Review of a minibinder against a Patescibacteria 4-fold beta flower domain-containing protein

The starting design is a 90-residue minibinder that lays its third and fourth helices against phenylalanine-rich loops of the target, a 4-fold beta flower domain-containing protein from the Patescibacteria group.

Target: MEEIDVIYNRYGTPMLRLLEDGRLVSFTGKSIGFIKESNLFNYSGEYCGWFENGIMRDQNGHCVGFGENASDFPAPFFPFKQFKPFPGFVEFEPFRPFTGFIPFKPLKTFSWSEKDPISLFFK

Starting design: QFSEEEIRRALAEEDTPASRALLRALDRMDPELSRALYEALGVYLEQRRQAEGDPELQQQFQRFHERRQRAMLDWLEEQGLFDEFERRQQ

Predicted structure:
């Protein structure tokens, strides 16, 4: 399964790997969430936010993280990226649940979210 | 940390179609919005300084600068703060 992007937090720390099947995995190989038509879901099927033009956003339109080629705007300016660790063995993916309601997207902001790319998928 | 005066001076020194358009837009935009953009520009200038003499950081800086500049100008045009004529420098 090919890695097609890496999501960095507000400090430039690599947090998640986006795989070609839409799965978002940690660098320890744990399945954190998945993307479906730019929308982000956890493994309870809850909508968490979206990923557009290389930027992951929460349900308030704040930036949660940025990809290798982030270009979306408005957005904060991103830090320099830190080195990626060697990825761990990728676990078998949990069954993807039936996904929940997708609300209308809010306006994008210049602000960083209180959530990071991993915590976005948890309460 | 850069003051608004320092940011404006740096943009004027760049003297590109994009930097000139940005200076004009900053003068015309709502104060709350201009404050947010000045904060973002401060980060840009700091990154430019940090990248001096570091080829890896220079590469990262160039990649993001080009993409962010285009996205920013497109967004300013959408907000009515940027004229396509100004962008072309005709």
């Amino acid at each position: 399964m090919e890695e097609i992007d890496v999501i960095y937090n507000r400090y430039g720390t690599p947090m998640l790997r986006l795989l070609e099947d839409g799965r978002l995995v940690s660098f320890t190989g744990k399945s954190i969430g998945f993307i479906k038509e730019s929308n982000l879901f956890n493994y309870s099927g809850e909508y968490c936010g979206w990923f557009e033009n290389g930027i992951m956003r929460d349900q308030n339109g704040h930036c949660v993280g940025f990809g290798e080629n982030a270009s979306d705007f408005p957005a904060p300016f991103f830090p320099f990226k830190q080195f990626k660790p060697f990825p761990g063995f990728v676990e078998f993916e949990p069954f993807r649940p039936f996904t929940g309601f997708i609300p209308f997207k809010p306006l994008k902001t210049f602000s960083w979210s209180e959530k990071d790319p991993i915590s976005l998928f948890f309460k | 940390q850069f003051s608004e005066e320092e940011i404006r001076r740096a943009l004027a020194e760049e003297d590109t179609p994009a930097s000139r358009a940005l200076l004009r837009a900053l003068d015309r935009m709502d104060p709350e919005l201009s404050r947010a953009l000045y904060e973002a520009l401060g980060v840009y200038l700091e990154q430019r300084r940090q990248a001096e003499g570091d080829p890896e950081l220079q590469q990262q800086f160039q990649r993001f600068h080009e993409r962010r500049q285009r996205a920013m100008l497109d967004w300013l045009e959408e907000q009515g703060l940027f004229d396509e004529f100004e962008r072309r420098q005709q």

On binder helix 3, Leu33 and Ala36 meet target Phe110, Ala40 and Val43 meet Phe77, and Gln47 hydrogen-bonds to the Phe78 backbone. Helix 4 runs from target Phe80, covered by Leu57, Gln60 and Phe61, to target Phe73, covered by Arg68, Met72 and Trp75. All structures and binding outcomes here are computed predictions, not measurements. Each design mutates the parent, the best binder so far.

In a word, the prediction for alanine 36 to isoleucine is worse. Ala36 sits against target Phe110, and a β-branched replacement may fit poorly there, but no reliable pose emerges to confirm this.

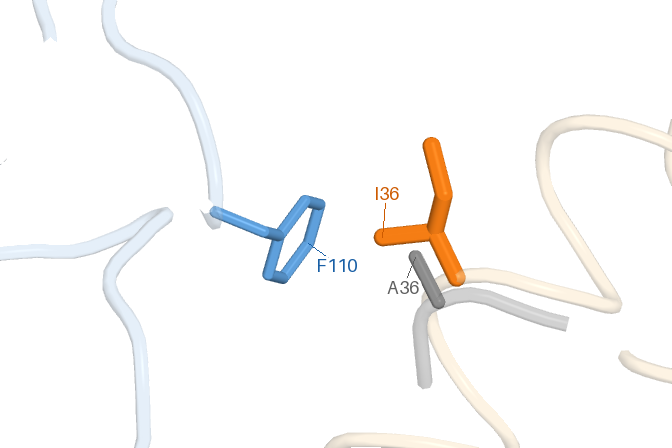
Alanine 36 to isoleucine beside target Phe110, with the old side chain gray, the new one orange and the target blue. Throughout, dashed lines are the polar contacts of just the one model drawn; the description keeps to bonds found in a majority of the models.

The next design combines tyrosine 44 to phenylalanine, glutamine 47 to glycine and leucine 57 to asparagine, and is a looser predicted binder than the parent. It cannot be placed with confidence. Glycine cannot make the side-chain hydrogen bond to target Phe78, and two residues covering Phe80 change at once, so several causes are plausible.

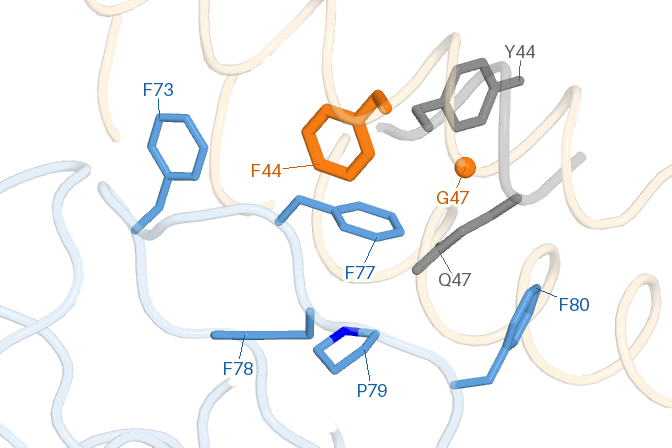
Glutamine 47 to glycine and tyrosine 44 to phenylalanine, with target Phe77, Phe78 and Phe80.

With alanine 71 to proline, predicted engagement of the target strengthens, and this becomes the parent. Ala71 only grazes target Ser71 and Phe73, whereas proline rests on Ser71. Binder Arg68 also reaches that serine, and Leu37 meets target Phe110. Proline tends to bend helices and may adjust how helix 4 sits.

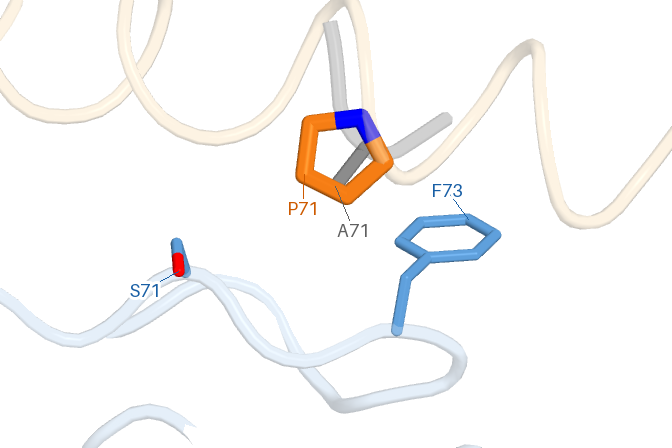
Alanine 71 to proline, with target Ser71 and Phe73.

Against the parent, leucine 37 to tyrosine likely ties on predicted binding. The ring keeps target Phe110 and adds Phe73, but binder Ala36 loses Phe110 and Gln60 loses its packing against target Lys81. These changes may cancel, and leucine stays.

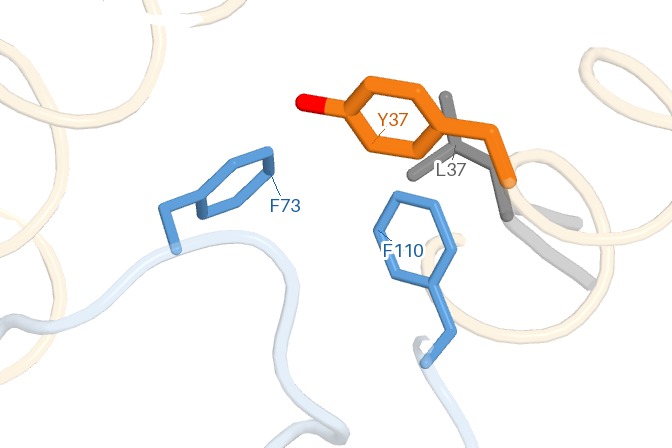
Leucine 37 to tyrosine, with target Phe73 and Phe110.

With tyrosine 44 to arginine and phenylalanine 64 to glutamine, the binder is predicted to bind far more avidly, and both are carried forward. Arg44 lies against target Phe77, as tyrosine does. Phe64 touches target Phe66, Phe78 and Lys81, while Gln64 settles against Phe77 and Phe78 and hydrogen-bonds to the Phe78 backbone. Binder Gln47 and Arg68 gain bonds to the backbone of target Phe77 and Asp72, respectively. Loops often leave backbone groups unpaired, so satisfying them may explain the gain, though neither mutation is tested alone.

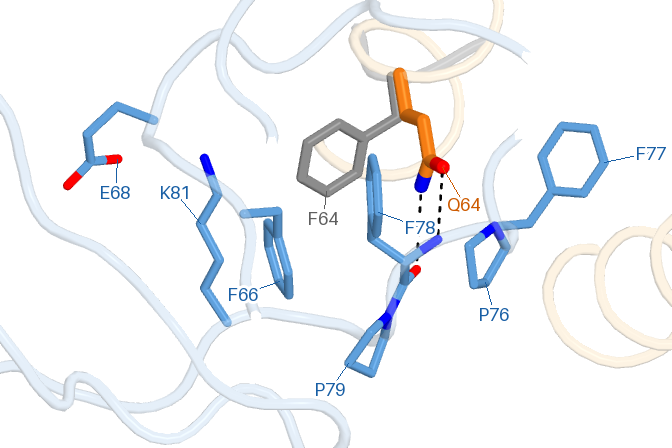
Phenylalanine 64 to glutamine, with target Phe66, Phe77, Phe78 and Lys81.

For arginine 67 to phenylalanine with tryptophan 75 to tyrosine, the one-word prediction is worse. Phe67 still touches target Asn69 but cannot keep the hydrogen bond. The smaller Tyr75 holds target Phe73 and Pro74 without reaching Phe110. Either loss could matter.

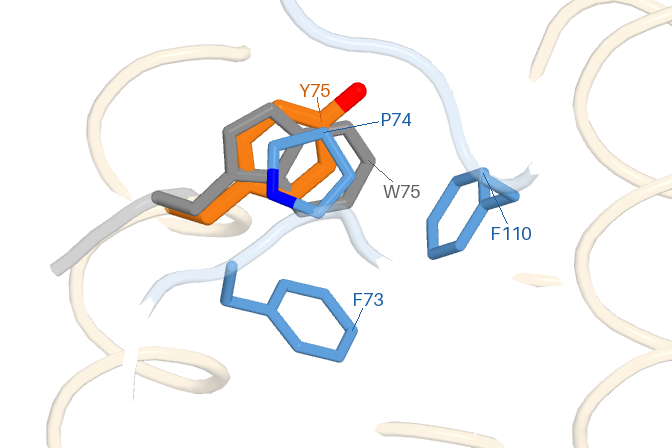
Tryptophan 75 to tyrosine, with target Phe73, Pro74 and Phe110.

Alanine 36 to tyrosine and arginine 67 to glutamine are evaluated together, and the result is a far looser binder in the prediction. Tyr36 makes fuller contact with target Phe110, but Gln67 lacks the hydrogen bond to target Asn69. Both designs that replace Arg67 lose this bond, which suggests it is useful, although the bulky tyrosine may share the blame.

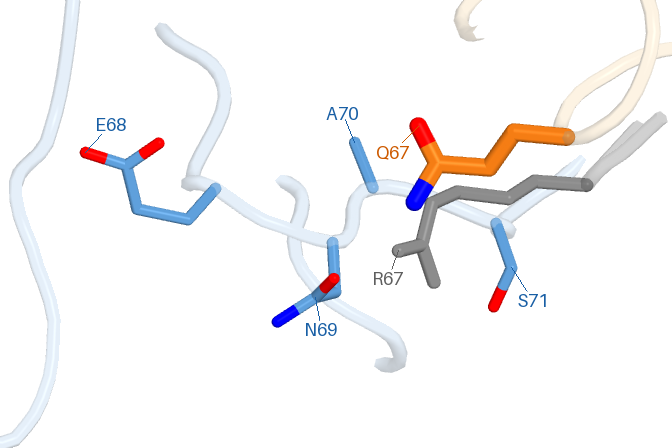
Arginine 67 to glutamine, with target Glu68, Asn69, Ala70 and Ser71.

Modelled engagement by the glutamine 64 to asparagine variant wanes sharply. The same amide, one methylene shorter, makes no lasting contact, giving up target Phe77, Phe78 and the backbone hydrogen bond. Binder Gln47 and Arg68 also lose their bonds to target Phe77 and Asp72. This lone mutation suggests that position 64 needs reach as well as polarity.

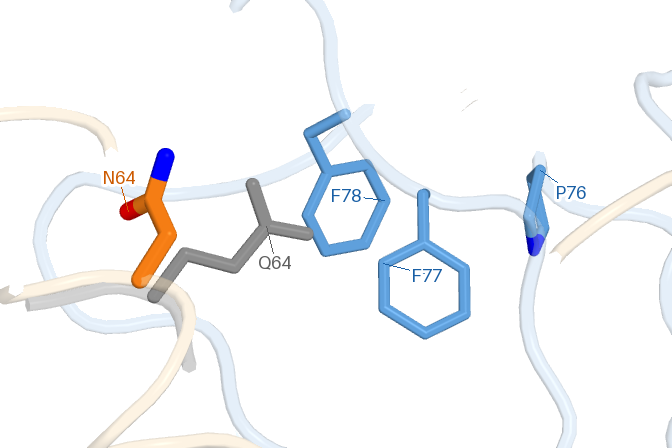
Glutamine 64 to asparagine, with target Pro76, Phe77 and Phe78.

Against the parent, alanine 40 to isoleucine with phenylalanine 61 to valine likely loses heavily on predicted binding. Ile40 adds target Phe73 and Phe110 to Phe77, and Val61 contacts target Phe80 more fully. However, binder Leu37 and Leu41 come away from target Phe110 and Phe77. Isoleucine may prop its neighbours off the surface, but its effect is not isolated.

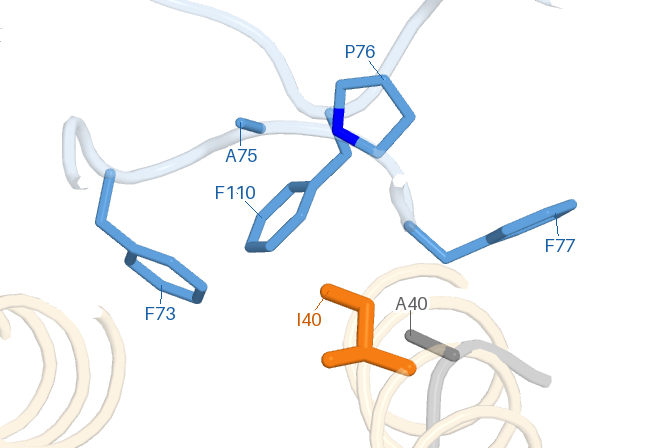
Alanine 40 to isoleucine, with the old binder laid onto the new pose beside target Phe73, Phe77 and Phe110.

With alanine 36 to lysine and alanine 40 to proline, the binder is expected to bind much as before. Lys36 leans on target Phe110, which alanine only brushes, and position 40 trades target Phe77 for Pro76. The pair seems tolerated but is not kept.

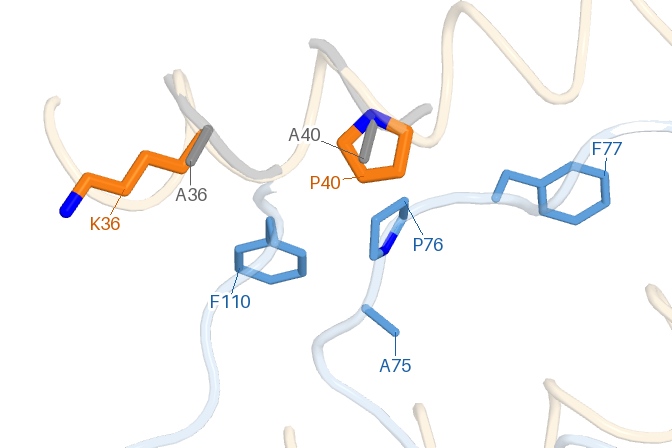
Alanine 40 to proline and alanine 36 to lysine, with target Pro76, Phe77 and Phe110.

Summed up briefly, leucine 41 to tyrosine, glutamine 60 to leucine and tryptophan 75 to phenylalanine are together predicted to be far worse. No dependable pose is available to explain it. In the parent, Leu41 touches target Phe77, Gln60 bonds to the target's Lys81 backbone, and Trp75 spans target Phe73, Pro74 and Phe110. A leucine side chain cannot make that bond, and phenylalanine offers a smaller ring.

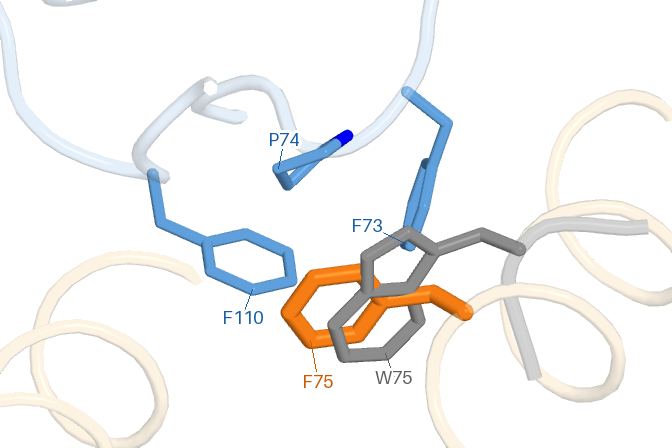
Tryptophan 75 to phenylalanine, with target Phe73, Pro74 and Phe110.

The design pairing glutamine 64 to phenylalanine with tryptophan 75 to tyrosine is a much looser predicted binder than the parent. Phe64 turns to target Phe66, Glu68 and Ala70, abandoning the Phe78 backbone, and Tyr75 again misses target Phe110. This fits a preference for glutamine at 64, though both mutations may contribute.

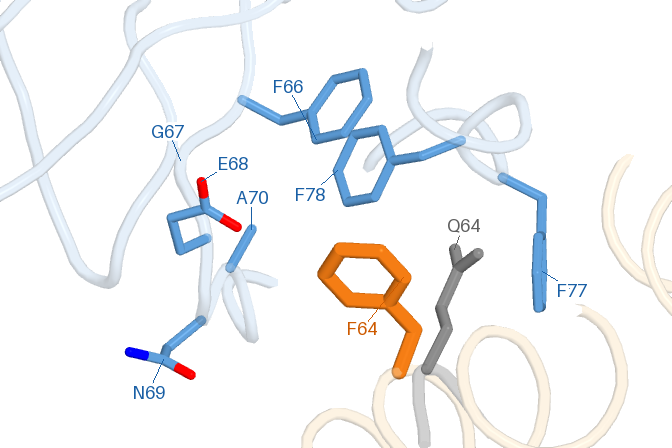
Glutamine 64 to phenylalanine, with target Phe66, Glu68, Ala70, Phe77 and Phe78.

With alanine 36 to glutamate, alanine 40 to valine and histidine 65 to threonine, computed engagement intensifies, giving a new parent. Glu36 rests against target Phe110, and Val40 adds target Pro76 and Phe110 to Phe77. Thr65 just skims Phe77, where histidine has no stable contact. Valine may fill the space without dislodging binder Leu37, but the credit belongs to the set. The bond from Gln47 to target Phe77 disappears here too, so it seems dispensable.

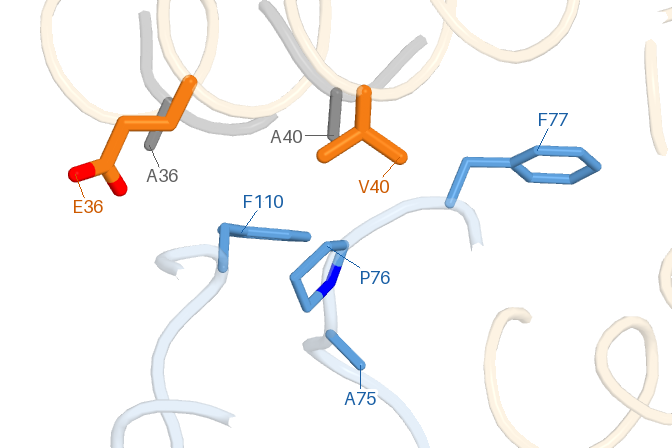
Alanine 40 to valine and alanine 36 to glutamate, with target Pro76, Phe77 and Phe110.

Against this parent, leucine 57 to glutamate likely ties on modelled binding and is not kept. Both side chains lie against target Phe80, so glutamate's methylenes may supply enough nonpolar surface.

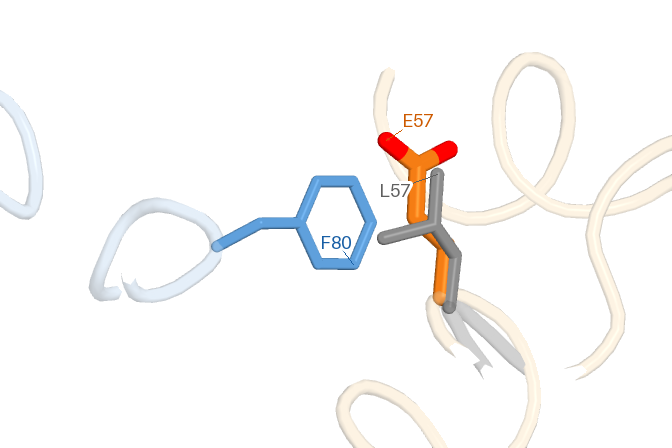
Leucine 57 to glutamate, with target Phe80.

With arginine 44 to isoleucine, glutamine 47 to arginine and phenylalanine 61 to tyrosine, the binder is predicted to bind far less avidly. All three positions still touch target Phe77, but Arg47 loses target Phe80 and the Phe78 backbone bond. Binder Val40 also leaves target Pro76 and Phe77. Replacing Gln47 is a plausible cause, although the other mutations are not excluded.

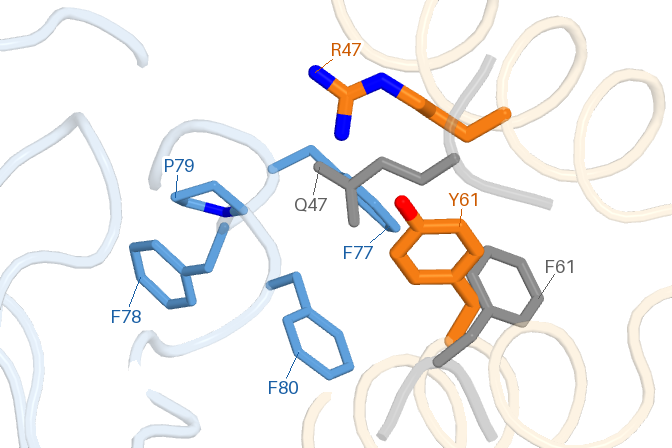
Glutamine 47 to arginine and phenylalanine 61 to tyrosine, with target Phe77, Phe78 and Phe80.

In a word, methionine 72 to isoleucine is predicted to be neutral. Either hydrophobic side chain covers target Phe73, and gains and losses along binder helix 3 appear to balance. Methionine stays.

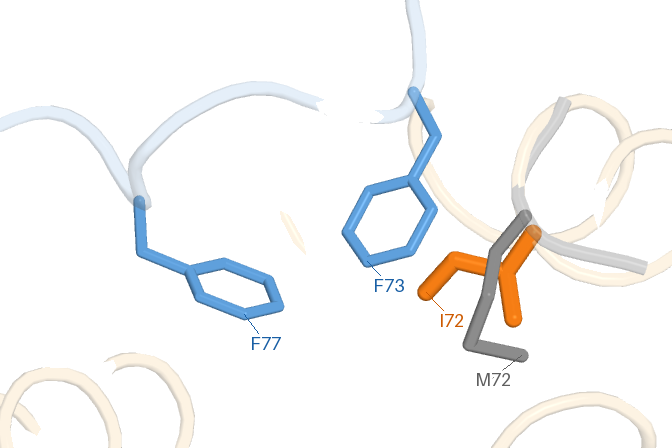
Methionine 72 to isoleucine, with target Phe73 and Phe77.

Arginine 68 to threonine gives a binder predicted to be about as tight as the parent, which is retained. Arg68 touches target Ser71, Ala75 and Phe78 and hydrogen-bonds to the backbone of Asp72, Ala75 and Pro76. Thr68 simply touches target Phe73, while binder Arg67 gains a backbone hydrogen bond with target Ser71. The contacts do not explain why losing so much costs so little.

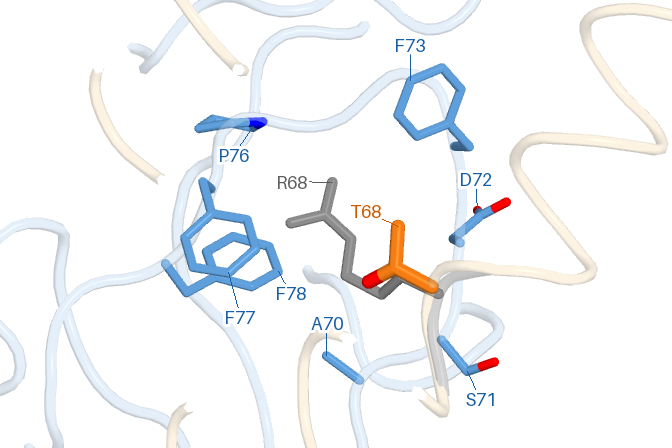
Arginine 68 to threonine, with target Ser71, Asp72, Phe73, Pro76 and Phe78.

The best design overall carries Glu36, Val40, Arg44, Gln64, Thr65 and Pro71. It is predicted to bind far better than the start, and its interface is modelled with confidence.

Best design: QFSEEEIRRALAEEDTPASRALLRALDRMDPELSRELYEVLGVRLEQRRQAEGDPELQQQFQRQTERRQRPMLDWLEEQGLFDEFERRQQ

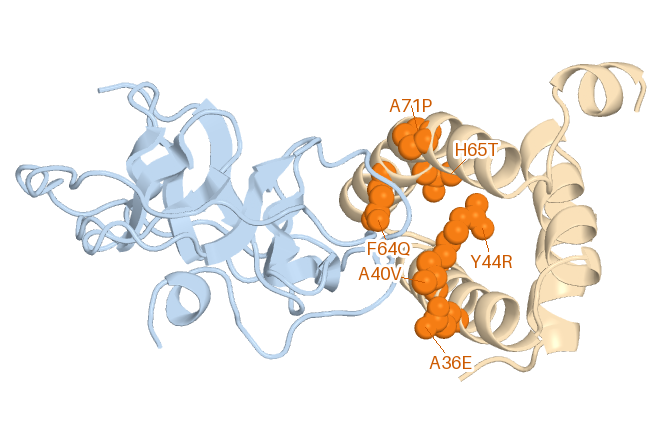
The whole final complex, with the target pale blue, the binder pale orange and side chains that differ from the start as orange spheres.

The predictions favor a binder that covers the target's aromatic rings while hydrogen-bonding to the loop backbone among them. The clearest preference is glutamine at binder position 64, long enough to reach the backbone of target Phe78. Binder Gln47, Gln60 and Arg67 bond to target Phe78, Lys81 and Asn69, respectively, and look worth keeping, although that evidence comes from combined mutations.

For packing, the predictions favor binder Pro71 against target Ser71. With less certainty, they favor the broad ring of Trp75 across target Phe73, Pro74 and Phe110, a compact valine at 40, and Arg44 beside target Phe77. Binder positions 37, 57, 68 and 72 each tolerate the one replacement tried. The changes to avoid are asparagine at 64, isoleucine at 36 and probably phenylalanine at 64 or smaller rings at 75. Extra hydrophobic contact does not by itself ensure better predicted binding.